# Reviewing a minibinder against a Bacillales HPr-like protein

The starting design is a 72-residue minibinder that rests an N-terminal loop and two helices against an HPr-like phosphotransfer protein of the Bacillales phosphotransferase system. All structures and binding effects described here are calculated, and none is measured.

Target sequence: MKAEIRSIVDINQTAADYKSSIVLRISDTKFVDVKSILGLSISLYKNLAYKLEIHGPDEEEAKSAMIEVFNKYHLQVEVNP

Starting design: DNFEFSAEGFTASEIKNFGKRLVRSFKEEIRKRGSFSKEETRKFFIILMSAIRFYAKAGGDAEEMKRIVAQQ

Folding the sequences together gives this model.
């Protein structure tokens, strides 16, 4: 199983463009800040379904951008309503 | 355990920048949390060592990268 640097960097950089909080839900009690390159690198390494919690002043733009970048790398993602 | 990290297809410059960011992120997490788990620490070093190896493969100087990341 391997982490791909290109997807990690692109996802991290995309998230950094927005003021909203962008958090990856690993479980009911474990969360990873997508704006943390280390946290993302440790967590984003499989063909897993991912859940994002996105909240903030530019949340709609952030949601669209995150869906697009995850889809670019064929990663399944679900975003909060 | 078969945790692996790949930087295949990245330029040396891109890999060097990633390594710097990775070390900064590690230091920030320690500052905020006070410590890292043994598993998280192990994965960090695997990623860092792999990044250095791919840097050399991309034509970079591995000893240069080791110095740069140590300075972060």
């Amino acid at each position: 199983m391997k982490a791909e640097i290109r997807s990690i960097v692109d996802i991290n950089q995309t998230a950094a463009d927005y003021k909203s909080s962008i958090v990856l839900r690993i479980s009911d009690t474990k969360f990873v800040d997508v704006k943390s390159i280390l946290g993302l690198s440790i967590s984003l390494y499989k063909n897993l379904a991912y859940k994002l919690e996105i909240h903030g002043p530019d949340e709609e733009e952030a949601k669209s951008a995150m869906i697009e970048v995850f889809n670019k790398y064929h990663l399944q993602v679900e975003v909060n309503p | 355990d078969n945790f692996e990290f790949s930087a295949e297809g990245f330029t040396a410059s891109e890999i060097k920048n990633f390594g710097k960011r990775l070390v900064r992120s590690f230091k920030e997490e320690i500052r905020k949390r006070g410590s890292f788990s043994k598993e998280e620490t192990r994965k960090f070093f695997i990623i860092l060592m792999s990044a250095i190896r791919f840097y050399a493969k991309a034509g970079g100087d591995a000893e240069e990268m080791k110095r740069i990341v140590a300075q972060q």

In the binder's loop, Phe5, Ala7 and Phe10 gather around target Ile5, while the backbones of Ser6 and Gly9 hydrogen-bond to target Ile5 and Arg6, respectively. On helix 1, binder Phe18 spans target Ile5 and Ile37. Binder Leu22, Ser25, Phe26, Phe36 and Phe44 surround target Leu38, and Lys43 and Ile47 of the binder's helix 2 cover target Ile42.

Every change is in the binder. Each mutant is built on and compared with the incumbent, the best design so far.

## p.Phe18Val and p.Ser25Phe

Binder Phe18 lies against target Ile5 and Ile37, while binder Ser25 hydrogen-bonds to target Ser36 and the Leu38 backbone. With both helix 1 residues replaced, predicted binding is much weaker, and no reliable pose emerges. Valine probably leaves a hydrophobic gap, and phenylalanine puts bulk where a hydroxyl sat, but their effects cannot be separated.

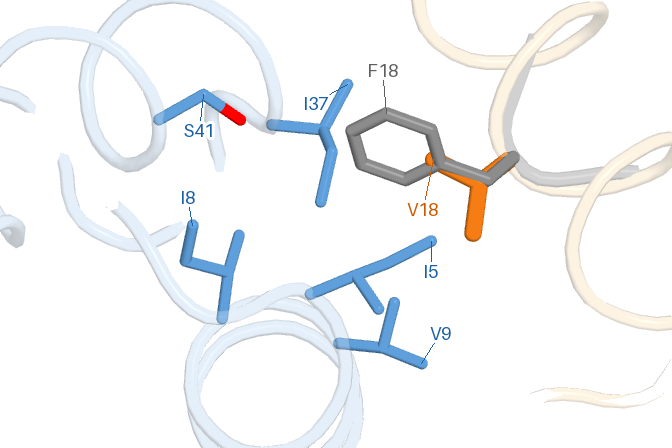
Binder p.Phe18Val is overlaid on the earlier pose, with the old side chain gray, the new one orange, and target residues including Ile5, Val9 and Ile37 blue. In every panel, a dashed line is a polar contact in that particular model; a bond that most other predictions lack is treated as absent in the text.

## p.Phe18Tyr and p.Ser25Tyr

Tyrosine now replaces both the ring over target Ile5 and Ile37 and the serine bonded to target Ser36 and Leu38. The pair is computed to be highly unfavorable. The binder cannot be placed with confidence; a hydroxyl among hydrophobic side chains, crowding at position 25, or both could be responsible.

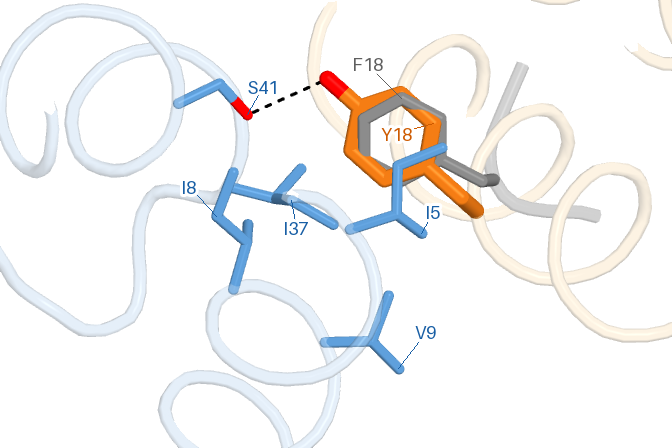
Binder p.Phe18Tyr is shown with target Ile5, Ile8, Val9, Ile37 and Ser41.

## p.Phe5Leu and p.Phe44Met

Binder Phe5, in the loop, touches target Ile5 and Ile8, and binder Phe44, on helix 2, touches target Leu38. Exchanging both rings gives a mutant that is inferior by the score. Its binding mode is uncertain. Both replacements are hydrophobic, which suggests that shape also matters at one or both sites.

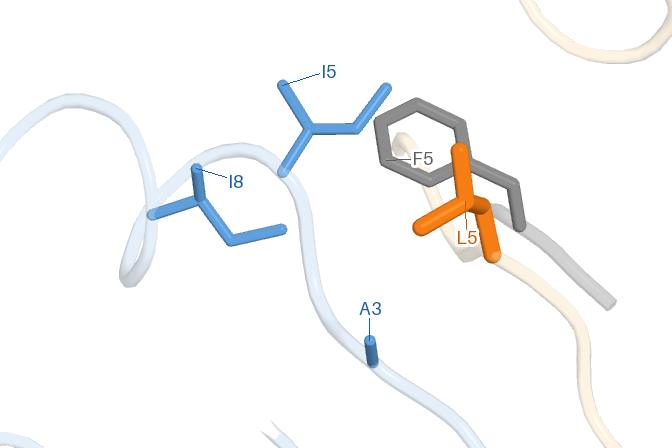
Binder p.Phe5Leu appears beside target Ala3, Ile5 and Ile8.

## p.Leu22Tyr

Binder Leu22 meets target Leu38 from helix 1. Tyrosine here is predicted to be harmful. There is no dependable pose to inspect, but the long, rigid side chain may not fit among the other binder residues around that target leucine.

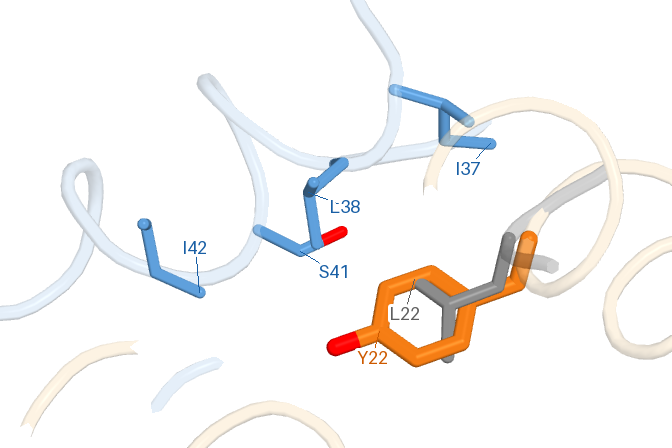
Binder p.Leu22Tyr is drawn with target Ile37, Leu38, Ser41 and Ile42.

## p.Gly9Gln

In the loop, binder Gly9 hydrogen-bonds through its backbone to target Arg6. Predicted binding is weaker with glutamine, and the complex is poorly defined. Glycine can adopt backbone angles that strain other residues, so adding a side chain may distort the loop.

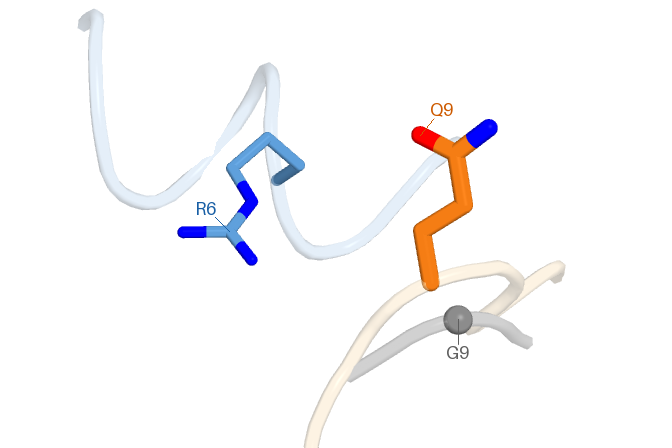
Binder p.Gly9Gln is shown next to target Arg6.

## p.Gly9Tyr

The same glycine, with its backbone bond to target Arg6, becomes an aromatic residue. This mutant is far inferior by the score and has no trustworthy placement. That two different side chains both cost something suggests a need for glycine's flexibility or small size.

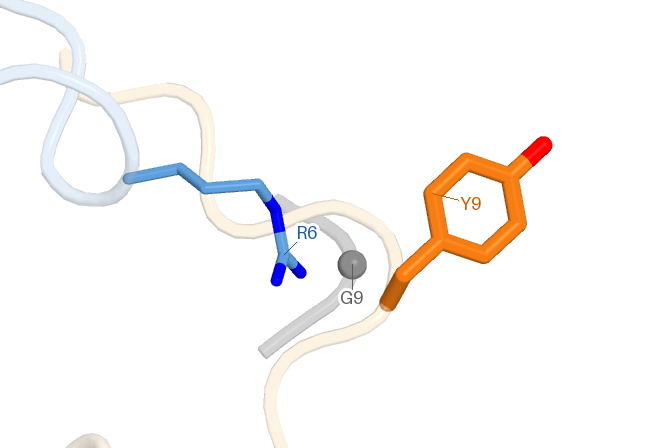
Binder p.Gly9Tyr is superimposed on the earlier pose beside target Arg6.

## p.Ser6Met and p.Lys43Trp

Binder Ser6 pairs backbone to backbone with target Ile5, and binder Lys43 leans on target Ile42 from helix 2. Together the changes are computed to be unfavorable. Met6 keeps the backbone bond and adds contact with target Glu4, while Trp43 touches target Ile42 and Tyr45. These added contacts do not explain the loss.

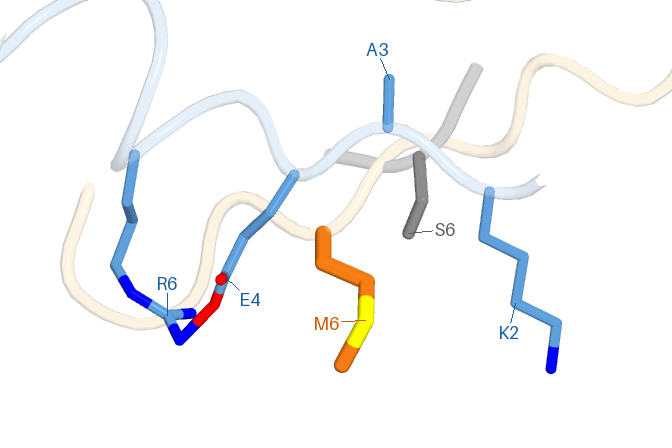
Binder p.Ser6Met appears with target Lys2, Ala3, Glu4 and Arg6.

## p.Arg21Tyr

On helix 1, binder Arg21 hydrogen-bonds to target Asn12 and lies along target Ile37. The change makes predicted binding weaker. Tyr21 still touches the isoleucine but makes no bond to the asparagine, so losing arginine's long, flexible polar reach is a plausible cause.

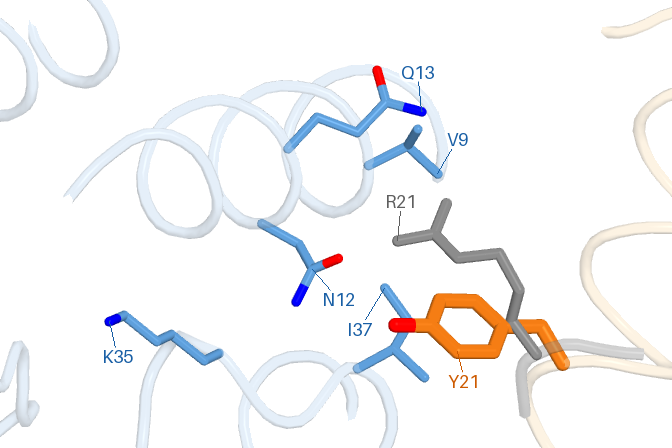
Binder p.Arg21Tyr is shown among target Val9, Asn12, Gln13 and Ile37.

## p.Phe5Tyr and p.Phe10Met

Both of these loop phenylalanines touch target Ile5, with Phe5 also reaching target Ile8 and Phe10 reaching target Arg6. Predicted binding is much stronger, and the mutant becomes the incumbent.

Binder Tyr5 retains the old contacts, adds target Ala3 and Tyr45, and hydrogen-bonds to the backbone of target Ser41. Met10 keeps its predecessor's partners. Elsewhere, binder Ser6 meets target Lys2, and binder Phe54 gains contact with target Ile5 as binder Ala7 slips from it. The tyrosine hydroxyl may fasten the loop to a target helix, although methionine could equally contribute through a more adaptable fit.

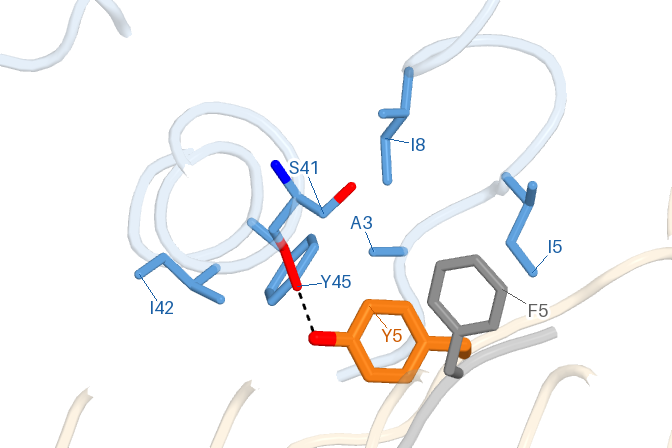
Binder p.Phe5Tyr is drawn with target Ala3, Ile5, Ile8, Ser41 and Tyr45.

## p.Phe3Asp and p.Lys16Met

Binder Phe3 rests on target Tyr45 in the starting pose, whereas Lys16, on the binder's helix 1, has no consistent target partner. The pair is predicted to be helpful, and both changes are carried forward. Neither Asp3 nor Met16 steadily touches the target, though binder Ile47 settles back against target Ile42. The contacts offer little explanation, and either change could act indirectly.

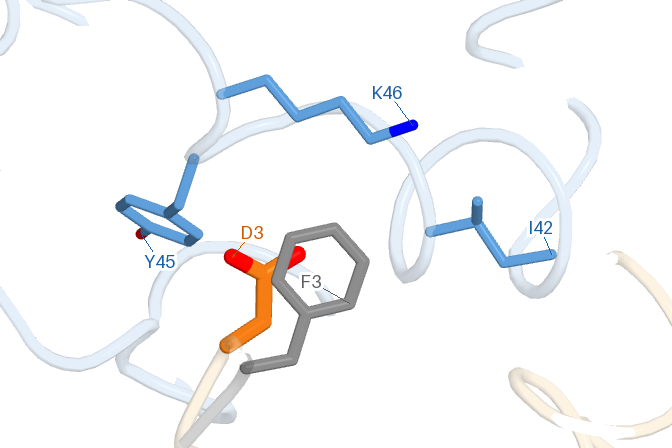
Binder p.Phe3Asp is shown with target Ile42, Tyr45 and Lys46.

## p.Met10Val and p.Leu22Tyr

Binder Met10 covers target Ile5 and Arg6, and binder Leu22 adjoins target Leu38. By the score, this combination is far inferior to the incumbent. No convincing complex results. Tyr22 is already unfavorable alone in the starting design, and the short, branched valine may add a penalty in the loop.

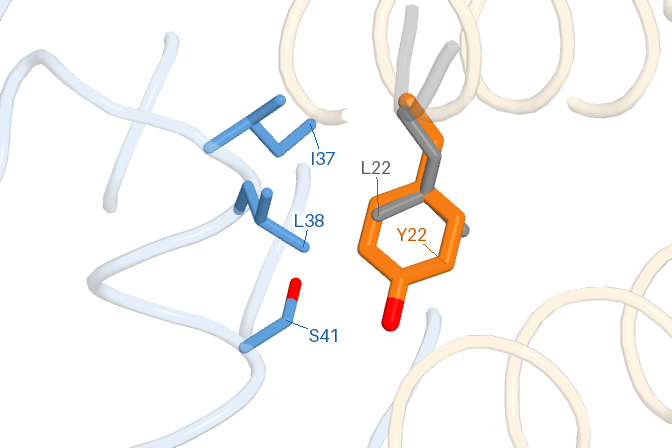
Binder p.Leu22Tyr appears beside target Ile37, Leu38 and Ser41.

## p.Ser25Met and p.Ile47Asn

Binder Ser25 bonds to target Ser36 and the Leu38 backbone, while binder Ile47 sits against target Ser41 and Ile42. Replacing both is predicted to be very harmful and leaves the pose unresolved. Methionine lacks serine's hydroxyl, and asparagine brings a polar amide to a packing site, so either could be at fault.

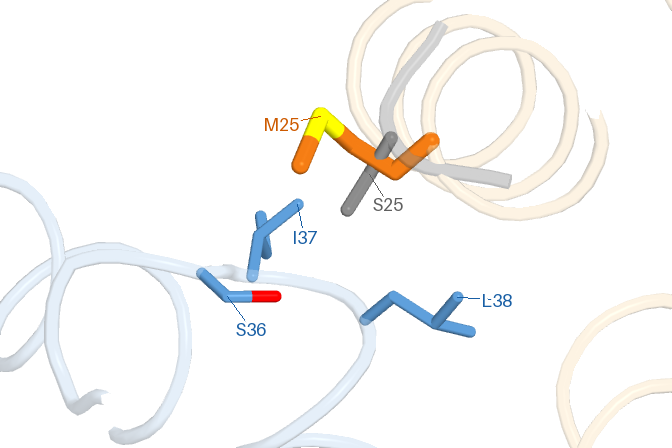
Binder p.Ser25Met is drawn with target Ser36, Ile37 and Leu38.

## p.Leu22Ser

The helix 1 leucine that touches target Leu38 is shortened to a polar residue. The change is predicted to be harmless but no improvement, so the incumbent stays. Ser22 only grazes target Ile37 and Leu38. Binder Ala7 regains target Ile5, while binder Ile47 and Phe54 lose target Ile42 and Ile5, respectively. Position 22 apparently tolerates lost bulk better than an added ring.

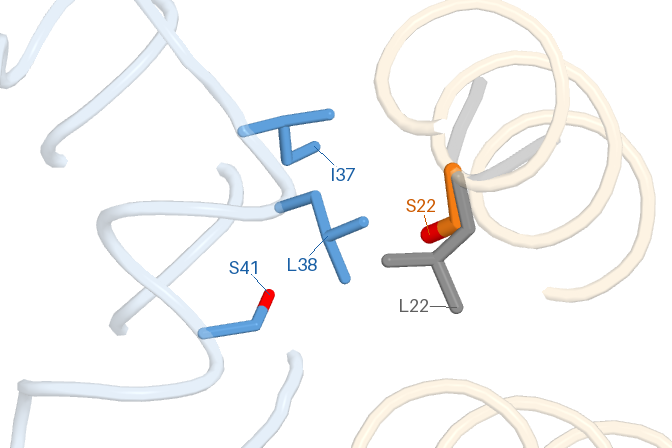
Binder p.Leu22Ser is shown near target Ile37, Leu38 and Ser41.

## p.Ala7Met and p.Met10Tyr

In the incumbent's loop, Ala7 just brushes target Ile5, and Met10 lies on target Ile5 and Arg6. Enlarging both is computed to be strongly unfavorable.

Met7 now presses on target Ile5, and Tyr10 keeps the old contacts while bonding to the backbone of target Arg6. However, binder Glu4 loses its backbone pairing with target Ala3, and binder Tyr5 trades target Ala3 and Ile8 for contact with target Tyr45. The larger side chains may gain their local contacts by displacing the rest of the loop.

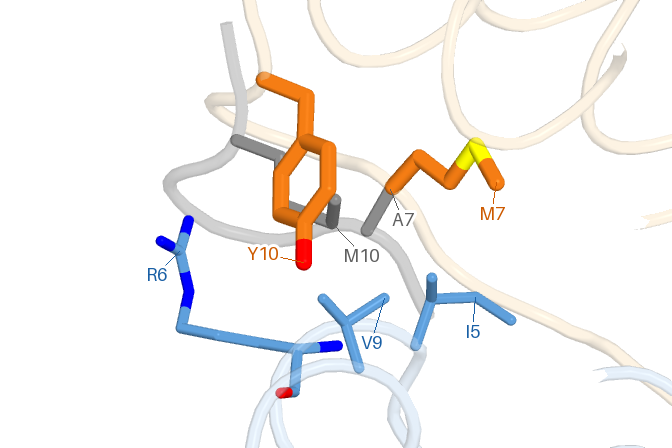
Binder p.Met10Tyr and p.Ala7Met appear with target Ile5, Arg6 and Val9.

## p.Phe36Leu

Binder Phe36 reaches target Leu38 from the loop between helices 1 and 2. The leucine mutant is superior by the score and takes over as the incumbent. Leu36 hardly reaches target Leu38, but binder Glu29 gains a hydrogen bond to target Ser36, and binder Glu40 meets target Ile42. The smaller side chain may let the flanking helices seat more closely.

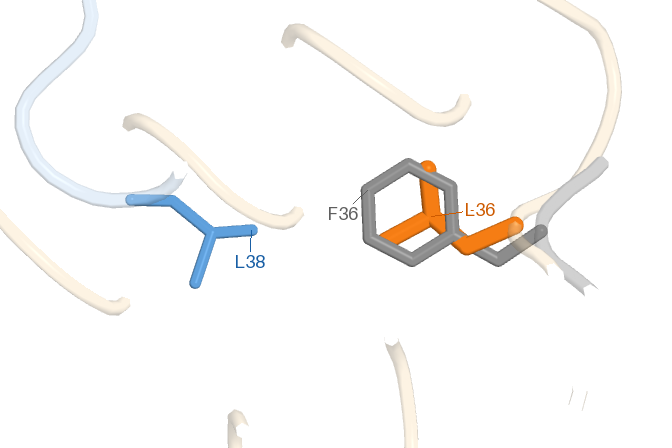
Binder p.Phe36Leu is shown with target Leu38.

## p.Ala7Gly

In this incumbent, binder Ala7 rests against target Ile5. Removing its methyl group leaves predicted binding essentially unchanged, and alanine is retained. Gly7 makes only glancing contact with that isoleucine, suggesting that the methyl contributes little.

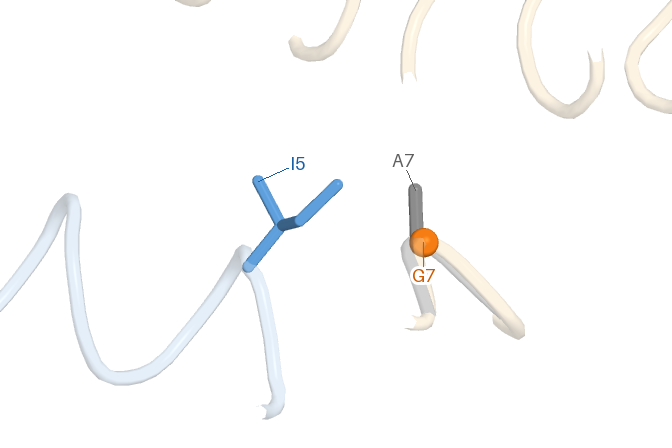
Binder p.Ala7Gly is drawn beside target Ile5.

## p.Glu4Arg and p.Phe18Arg

Binder Glu4 pairs its backbone with that of target Ala3, and binder Phe18 contacts target Ile5, Val9 and Ile37. With arginine at both sites, predicted binding is far weaker, and no pose can be trusted. Burying a charge in the hydrophobic patch at position 18 is a likely cost, though the charge reversal at position 4 may also matter.

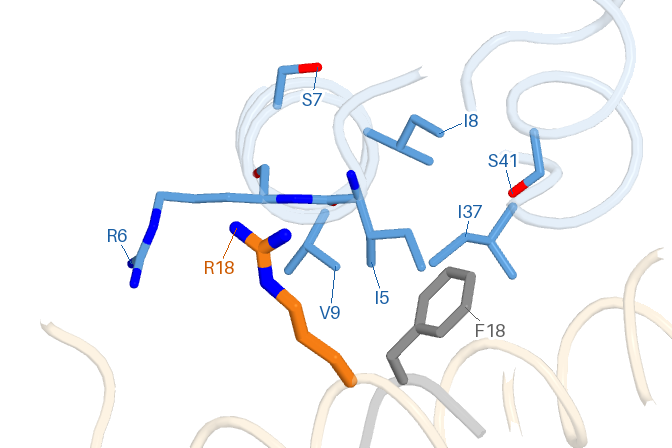
Binder p.Phe18Arg is overlaid on the earlier pose among target Ile5, Ile8, Val9 and Ile37.

## The design with p.Phe3Asp, p.Phe5Tyr, p.Phe10Met, p.Lys16Met and p.Phe36Leu

The best design overall carries these five changes. It is far superior to the start by the score, and its interface is predicted with confidence.

Final sequence: DNDEYSAEGMTASEIMNFGKRLVRSFKEEIRKRGSLSKEETRKFFIILMSAIRFYAKAGGDAEEMKRIVAQQ

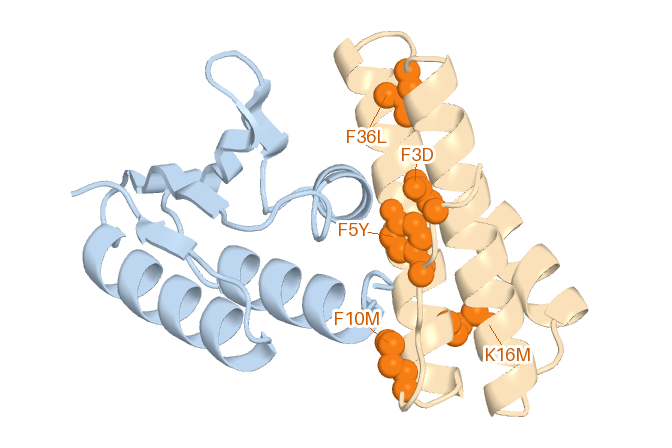
The whole final complex shows the target in pale blue and the binder in pale orange, with side chains that differ from the start as orange spheres.

## What this target wants from a binder

The predictions favor a loop that follows the target's N-terminal segment, with the backbones of binder Glu4, Ser6 and Gly9 bonding along target Ala3, Ile5 and Arg6. Glycine is preferred at binder position 9. Binder Tyr5 and Met10 are favored as a pair, supplying hydrophobic cover for target Ile5 and a hydrogen bond to the backbone of target Ser41. Binder Glu14 adds a salt bridge to target Arg6, although its contribution is untested.

On the binder's helices, the predictions favor Phe18 over target Ile5, Val9 and Ile37, arginine at position 21, a small hydroxyl at position 25 for target Ser36 and Leu38, and hydrophobic side chains at positions 26, 44 and 47 around target Leu38 and Ile42. Support for positions 18, 25, 44 and 47 comes from paired changes, and for position 26 from contacts alone. Binder position 36 prefers leucine to phenylalanine, while positions 7 and 22 tolerate smaller residues.

The predictions argue against tyrosine at binder positions 21 or 22, enlarging positions 7 and 10 together, and, less directly, bulk at position 25 or polar groups at positions 18 and 47. They favor keeping the loop's backbone pairing intact over adding side-chain contacts at its expense.